The target is a bacterial RidA family protein.

Target sequence: MAQARQVFDNLRQTLAAAGCSFGDVVKVTLFLTDVSDRSRINSVRQEHFGASRPASTLVEVSALAVPGAKVEVEAIAVMPS

Starting nanobody, numbered sequentially along the chain: QVQLQESGGGLVQPGGSLRLSCAASGRTFSVYGMGWFRQAPGKGREFVASIRWIGGSTDYTDSVKGRFTISRDNAKNTMYLQMNNLKPEDTATYYCARFEIDGDDVTVRATDHWGQGTQVTVSS

Structure prediction before any mutation:
Amino acid sequence: MAQARQVFDNLRQTLAAAGCSFGDVVKVTLFLTDVSDRSRINSVRQEHFGASRPASTLVEVSALAVPGAKVEVEAIAVMPS
Amino acid sequence: QVQLQESGGGLVQPGGSLRLSCAASGRTFSVYGMGWFRQAPGKGREFVASIRWIGGSTDYTDSVKGRFTISRDNAKNTMYLQMNNLKPEDTATYYCARFEIDGDDVTVRATDHWGQGTQVTVSS
């Protein structure tokens, strides 16, 4: 789904502004409004993280704070250096 | 949760200046960073500038170095982007983003939507 790719592209850009990449991420939490999207979102997550296996939690929520949003991701990274 | 509101855009002639603001709904975190991104019509979103903490490192994309200055006012919980010597190539919707820092840890959030942004138009 384009939404799943969009959220991870947005995450990548914001991580880069902080000086981090997906390889620096140690935990990710995914919030979905529709859990039936789980397999698709997991595929896109695995594509972006590759061999990295951060701790991962996925939950279904009734709504997200950003109007129109269906997916939110929170990532915790350790800054390189 | 933090909400960000971009403002300060407008229509300006080449060579002109604008100052963008990114106001965050206040909370008492010790250290956080912020960044600016922009997206021109028909193009992908690109990084513009970031500032990680007060007195800390700043970073700029090459095309804006020497012309744009990022700064922050912690008392107002607001980040600024001073844009000088504006060029038509700077025309875009500008967005801000925030990341939280705790020691060596960074927390980032993203959704499948960006906010409204603020429009900057540099017309000859």

All structures and outcomes here are computed, so statements about binding are predictions rather than measurements.

## Design 1: Thr111Ser

In the binder's CDR3, Thr111 packs against target Ala69 and Glu72, and its backbone hydrogen-bonds to target Asn10. Serine here is computed to be favorable, and this design replaces the starting nanobody as the reference. Ser111 keeps the Asn10 and Glu72 contacts, while binder Asp112 and His113 take over Ala69. Losing a methyl group may let these neighbors settle closer.

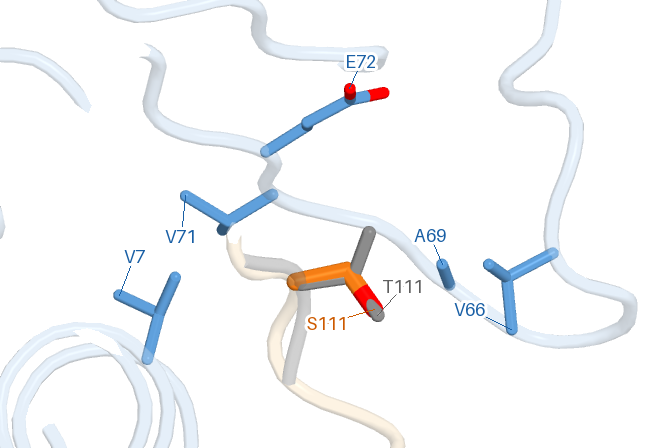
Thr111Ser near target Val66, Ala69 and Glu72, with the old side chain gray, the new one orange and target residues blue. Dashes in these pictures mark polar contacts in a single prediction; a bond that most other predictions lack is treated as absent in the text.

## Design 2: Arg52Phe, Phe99Leu, Arg109Ala

Binder Arg52, in CDR2, grazes target residues Ala16 to Gly19. In CDR3, Phe99 rests on target Ala17 and Ala18, and Arg109 forms a salt bridge with target Glu74. The combination is computed to be strongly unfavorable and yields no reliable binding pose. Lost charge pairing and reduced helix coverage are both plausible causes.

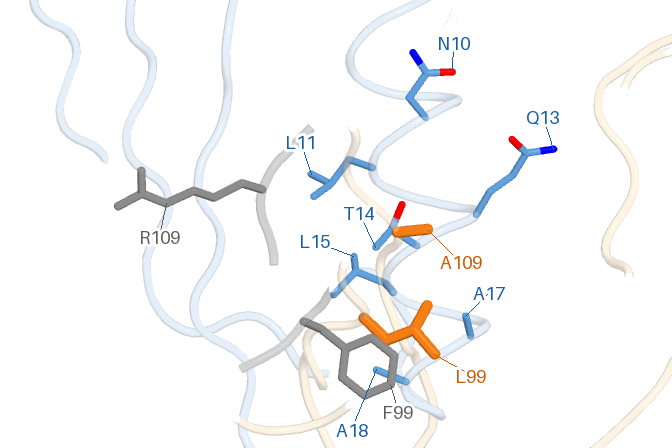
Arg109Ala and Phe99Leu overlaid on the reference pose, with target Asn10, Thr14, Ala17 and Ala18.

## Design 3: Asp105Tyr

CDR3 residue Asp105 lies against target Ile76. Tyrosine is computed to be highly unfavorable. It adds packing on target Val78, but binder Ala110 and Ser111 lose their contacts with Asn10, and Ser111 also leaves Glu72. The bulky ring may shift the loop, costing more farther along than it gains locally.

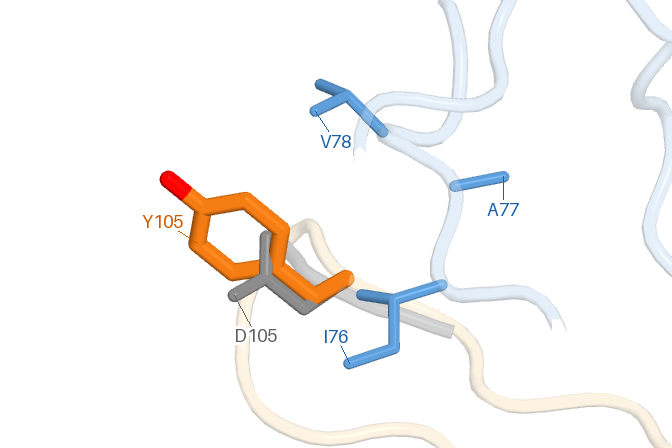
Asp105Tyr beside target Ile76, Ala77 and Val78.

## Design 4: Asp104Ile, Asp112Thr

Binder Asp104 makes a backbone hydrogen bond with target Met79. Asp112 hydrogen-bonds to target Gln3 and the backbone of Lys70 and Val71. Together the substitutions are computed to be very unfavorable, leaving the placement uncertain. Both introduce β-branched side chains, which might distort the ends of the CDR3 stretch that pairs with the target's strand.

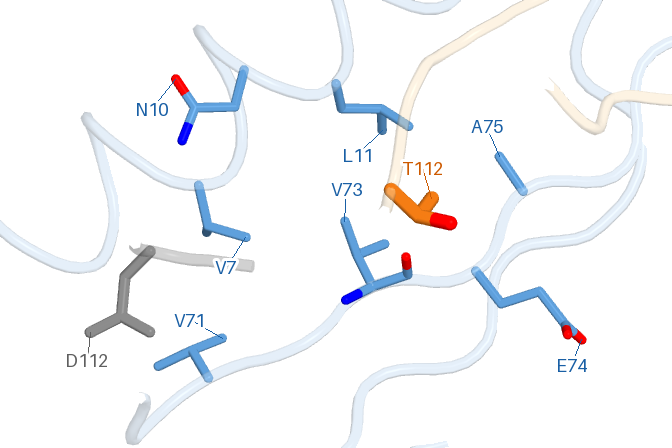
Asp112Thr overlaid on the reference pose, near target Val7, Asn10 and Val71.

## Design 5: Ala97Thr, Ser111Tyr, Asp112Gln

At the base of CDR3, Ala97 only brushes target Thr14. Ser111 touches target Glu72, and Asp112 holds Gln3 and the Ala69 to Val71 segment. This set is computed to be favorable and becomes the reference.

Thr97 hydrogen-bonds to Thr14, while Tyr111 packs on target Val66 and hydrogen-bonds to Glu72. Gln112 releases the Ala69 to Val71 segment, stays against Gln3 and bonds to Asn10 through its backbone. Tyrosine seems suited to a spot that combines a nonpolar patch with a carboxylate, though this design cannot apportion the credit.

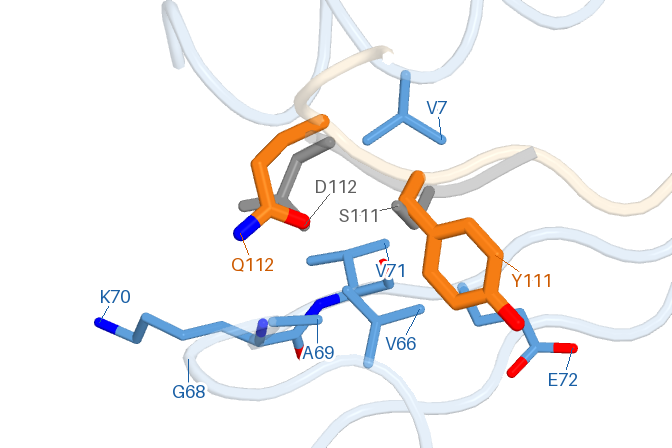
Asp112Gln and Ser111Tyr with target Val66, Lys70, Val71 and Glu72.

## Design 6: Thr97Gln, Asp105Ser

Binder Thr97 hydrogen-bonds to target Thr14, and Asp105 now only skims target Ile76 to Val78. The pair is computed to be favorable, so both substitutions enter the reference. Gln97 and Ser105 make only faint contact, the Thr14 bond disappears, and binder Trp114 loses its hydrogen bond to Asn10. The contacts do not explain the gain.

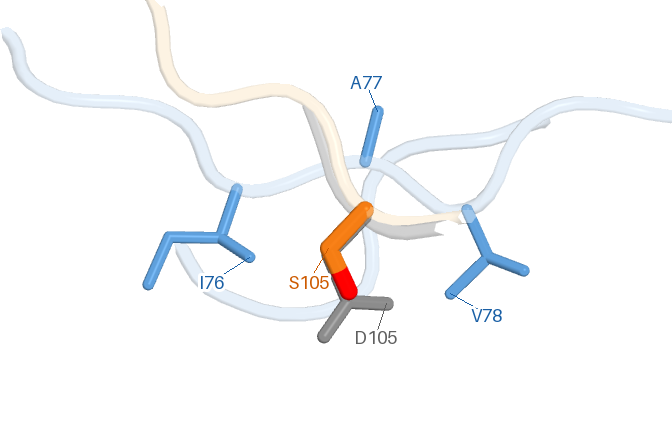
Asp105Ser next to target Ile76, Ala77 and Val78.

## Design 7: Val108Asp

Midway along CDR3, Val108 packs against Leu11, Thr14 and Leu15 on the target's helix, while its backbone pairs with target Ala75. Aspartate is computed to be strongly unfavorable, and no dependable pose emerges. A carboxylate would probably shed its water here without finding a compensating partner.

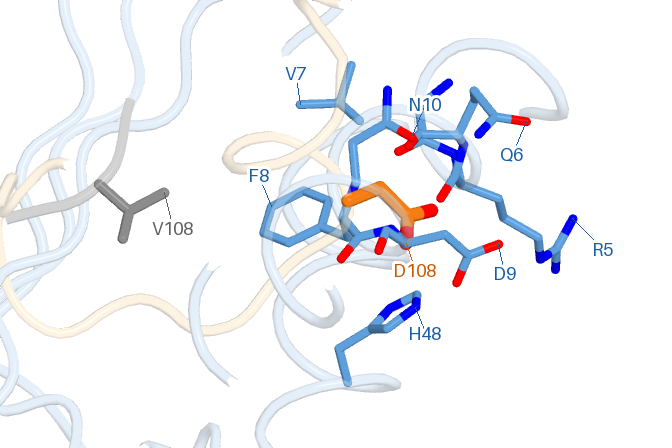
Val108Asp overlaid on the reference pose, with target Gln6, Val7, Phe8 and Asn10.

## Design 8: Arg52Leu, Val108Lys

Binder Arg52 now rests on target Ala18, and Val108 occupies the site at Leu11 and Leu15. The result is computed to be highly unfavorable, with no convincing docking. As with aspartate, a charge at 108 likely conflicts with the nonpolar surroundings, although Leu52 may contribute.

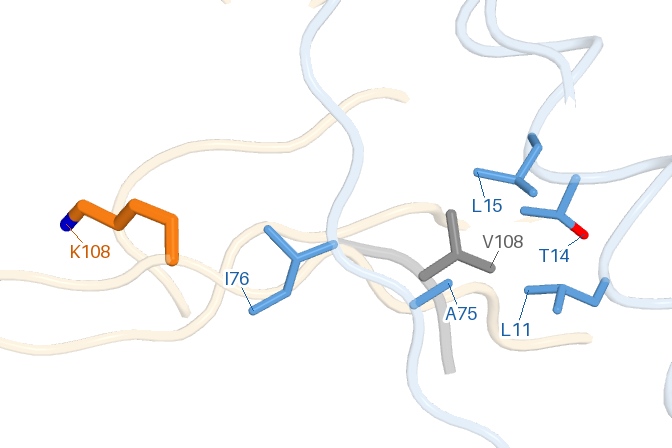
Val108Lys overlaid on the reference pose, near target Leu11, Thr14 and Leu15.

## Design 9: Arg52Ser

This substitution changes only the CDR2 arginine that touches target Ala18. It is computed to be very unfavorable. Ser52 has no lasting contact, binder Ser50 loses its packing and hydrogen bond at Ala17, and binder Gln1 leaves Ala65. The long arginine may help seat CDR2 on the end of the helix.

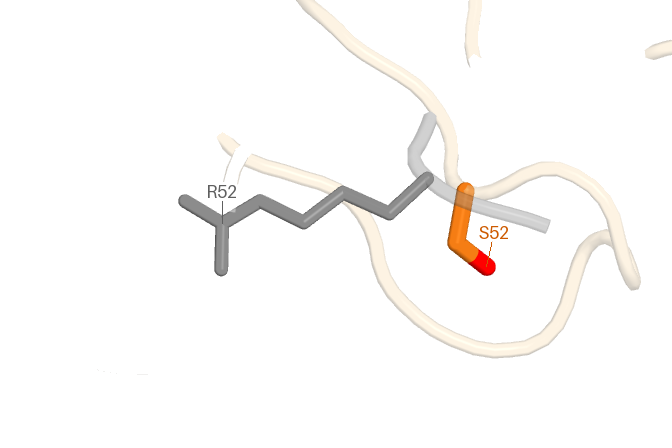
Arg52Ser with the reference binder overlaid on the new pose, and no target residue close enough to draw.

## Design 10: Phe99Tyr, Arg109Tyr, Tyr111Gln

Binder Phe99 covers target Thr14, Ala17 and Ala18. Arg109 pairs with Glu74, and Tyr111 engages Val66 and Glu72. The three changes are computed to be unfavorable. Tyr99 preserves the helix packing, but Tyr109 trades the salt bridge for a hydrogen bond, and Gln111 loses Glu72. Weaker engagement of the glutamates is a likely cost.

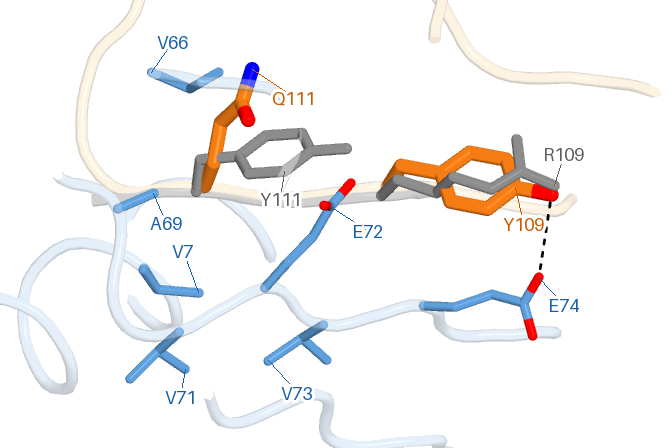
Tyr111Gln and Arg109Tyr with target Val66, Glu72 and Glu74.

## Design 11: Arg52Tyr, Val106Tyr, His113Gln

Binder Arg52 touches target Ala18, and His113 grazes Asn10. Val106 nestles among target Ala18, Cys20 and Met79, pairing its backbone with Ala77. These substitutions are computed to be strongly unfavorable, and the pose is unresolved. Tyrosine may be too large for the Val106 site, but losing Arg52 could suffice.

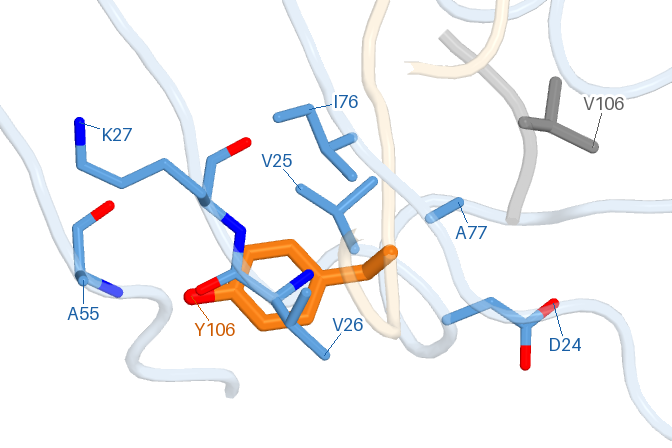
Val106Tyr overlaid on the reference pose, near target Val25, Val26, Ile76 and Ala77.

## Design 12: Phe99His, Asp104Ile, His113Thr

Binder Phe99 lies on the target's helix, Asp104 bonds to the Met79 backbone, and His113 lightly touches Asn10. The outcome is computed to be highly unfavorable, without a trustworthy pose. Polar histidine may suit the helix alanines poorly. Asp104Ile, shared with design 4, is another suspect, though neither design isolates it.

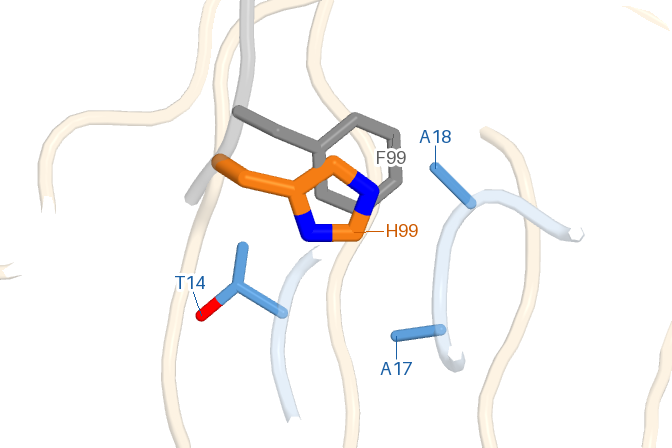
Phe99His beside target Thr14, Ala17 and Ala18.

## Design 13: His113Phe

Near the end of CDR3, His113 has only a glancing contact with target Asn10. Phenylalanine is computed to be about neutral and is not kept. It packs on target Gly68, while binder Gln112 swaps its Asn10 bond for bonds to the Lys70 and Val71 backbone. These changes may roughly cancel.

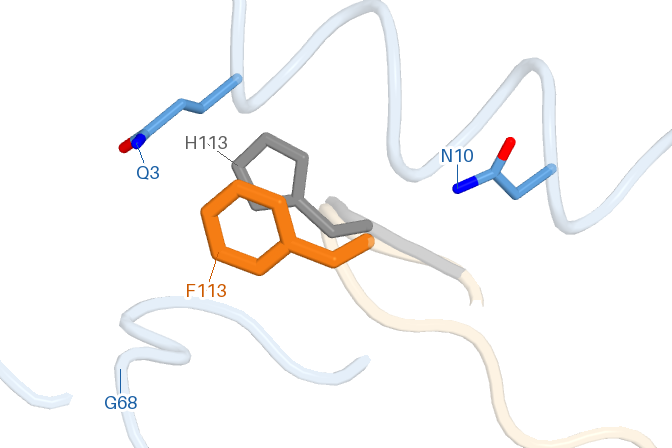
His113Phe with target Gln3, Asn10 and Gly68.

## Design 14: Gln112Asp

Binder Gln112 packs on target Gln3 and Gln6 and makes a backbone hydrogen bond to Asn10. Restoring the original aspartate is computed to be very unfavorable. Asp112 regains its bonds to the Lys70 and Val71 backbone, but binder Tyr111 loses its hydrogen bond to Glu72, and Val106 leaves Ala18. Aspartate may pull the loop into an arrangement that suits Tyr111 less well, so added hydrogen bonds need not help.

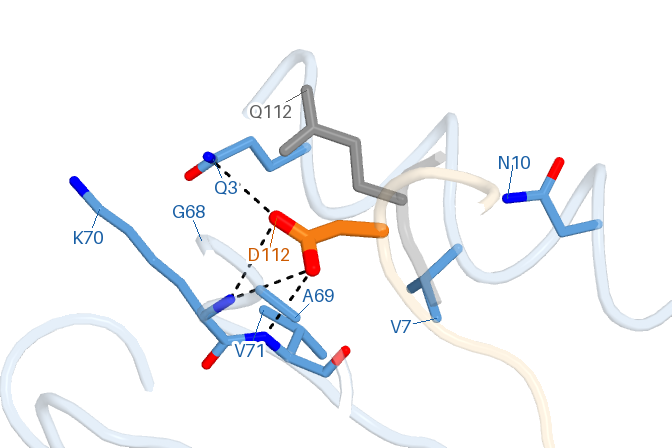
Gln112Asp among target Gln3, Asn10, Lys70 and Val71.

## Design 15: Arg109Tyr

Binder Arg109 packs against target Glu74 and forms a salt bridge with it. On its own, tyrosine is computed to be strongly unfavorable. The packing survives but the salt bridge does not, suggesting that the positive charge matters. The milder penalty in design 10, where Tyr109 hydrogen-bonds to Glu74, indicates that the cost depends on context.

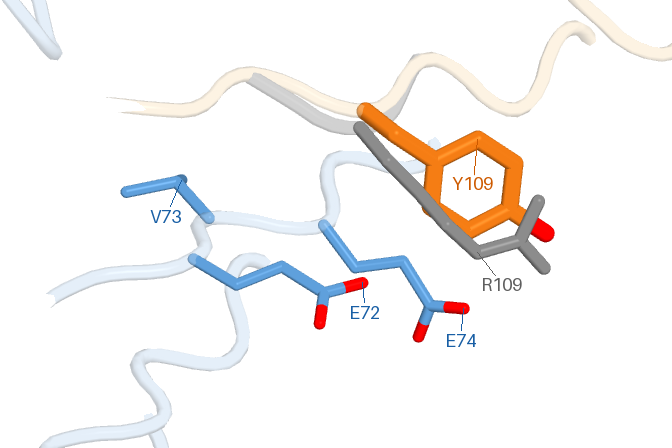
Arg109Tyr beside target Glu72, Val73 and Glu74.

## Design 16: Tyr111Leu

Binder Tyr111 packs on target Val66 and Glu72 and hydrogen-bonds to the latter. Leucine is computed to be unfavorable. It retains both packing contacts and the backbone bond to Asn10 but cannot hydrogen-bond to Glu72, which points to a role for the tyrosine hydroxyl.

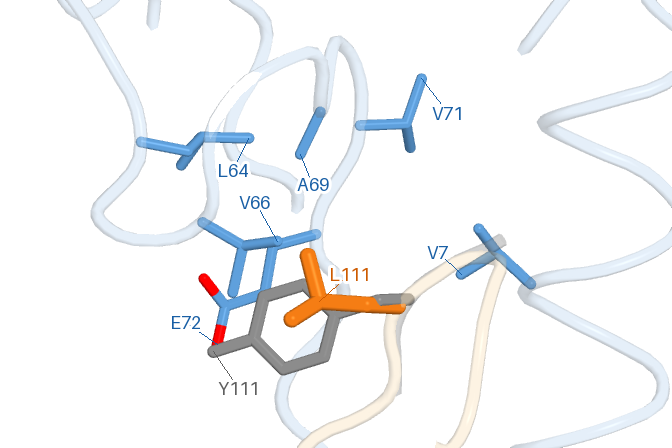
Tyr111Leu near target Val66, Ala69 and Glu72.

## Design 17: Tyr111Gln

The same tyrosine, spanning target Val66 and Glu72, now becomes glutamine. This substitution is computed to be unfavorable too. Gln111 touches Val66 but loses Glu72 altogether. Polarity alone seems insufficient without the ring's reach and rigidity.

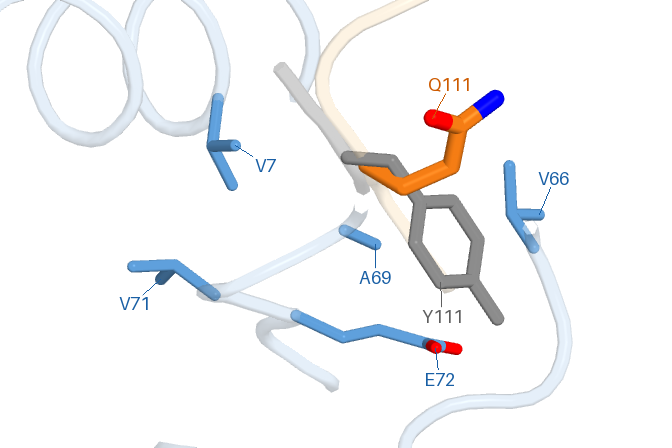
Tyr111Gln with target Val66, Val71 and Glu72.

## Design 18: Gln97Ser, Phe99Val, Tyr111Ile

Binder Gln97 grazes target Thr14, Phe99 covers Thr14, Ala17 and Ala18, and Tyr111 bonds to Glu72. The combination is computed to be highly unfavorable. Ser97 and Val99 make no persistent contact, Ile111 lacks the Glu72 hydrogen bond, and framework Arg45 loses its bond to Asn10. Binder Arg98 gains a salt bridge to Glu72, which apparently cannot offset these losses.

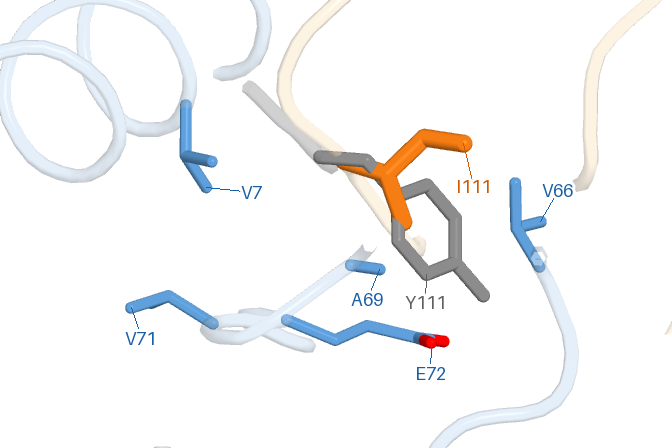
Tyr111Ile near target Val66, Ala69 and Glu72.

## What the predictions favor

The best design overall is design 6, which differs from the start by Ala97Gln, Asp105Ser, Thr111Tyr and Asp112Gln. It is computed to be far more favorable than the starting nanobody, and its interface is predicted with confidence.

Final sequence: QVQLQESGGGLVQPGGSLRLSCAASGRTFSVYGMGWFRQAPGKGREFVASIRWIGGSTDYTDSVKGRFTISRDNAKNTMYLQMNNLKPEDTATYYCQRFEIDGDSVTVRAYQHWGQGTQVTVSS

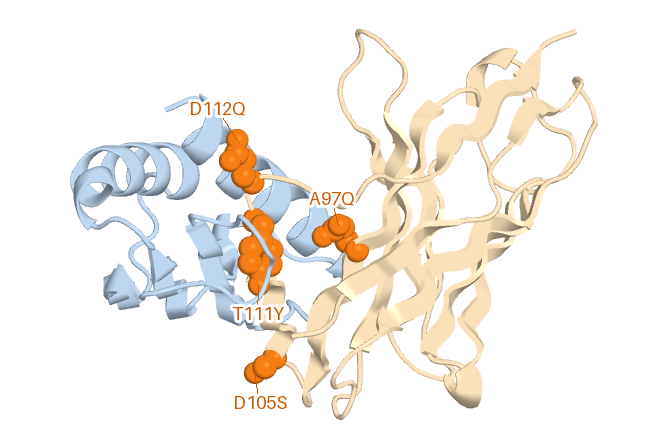
The final complex, with the target pale blue, the binder pale orange and side chains that differ from the start shown as orange spheres.

The predictions favor a CDR3 that runs along the target's strand, with binder residues 104, 106, 108 and 110 pairing through their backbones with target Met79, Ala77, Ala75 and Val73. Compact nonpolar side chains appear to suit the inward-facing positions, especially Val108 against Leu11 and Leu15, and probably Val106 and Ala110.

The target's glutamates are best met by positively charged Arg109 at Glu74 and by Tyr111, which packs on Val66 while hydrogen-bonding to Glu72. Alongside that tyrosine, glutamine is preferred to aspartate at 112. On the target's helix, the favored design keeps an aromatic ring at binder position 99 and Arg52 at Ala18, with Ser50 and framework Phe37, Arg45, Phe47 and Trp114 completing the contact.

The changes predicted to weaken binding include a charge at 108, a bulky ring at 105, a short serine at 52, loss of the positive charge at 109, and replacement of Tyr111 with a side chain that misses the Glu72 hydrogen bond. Isoleucine at 104, tyrosine at 106 and smaller residues at 99 also warrant caution, though they appear only in combinations.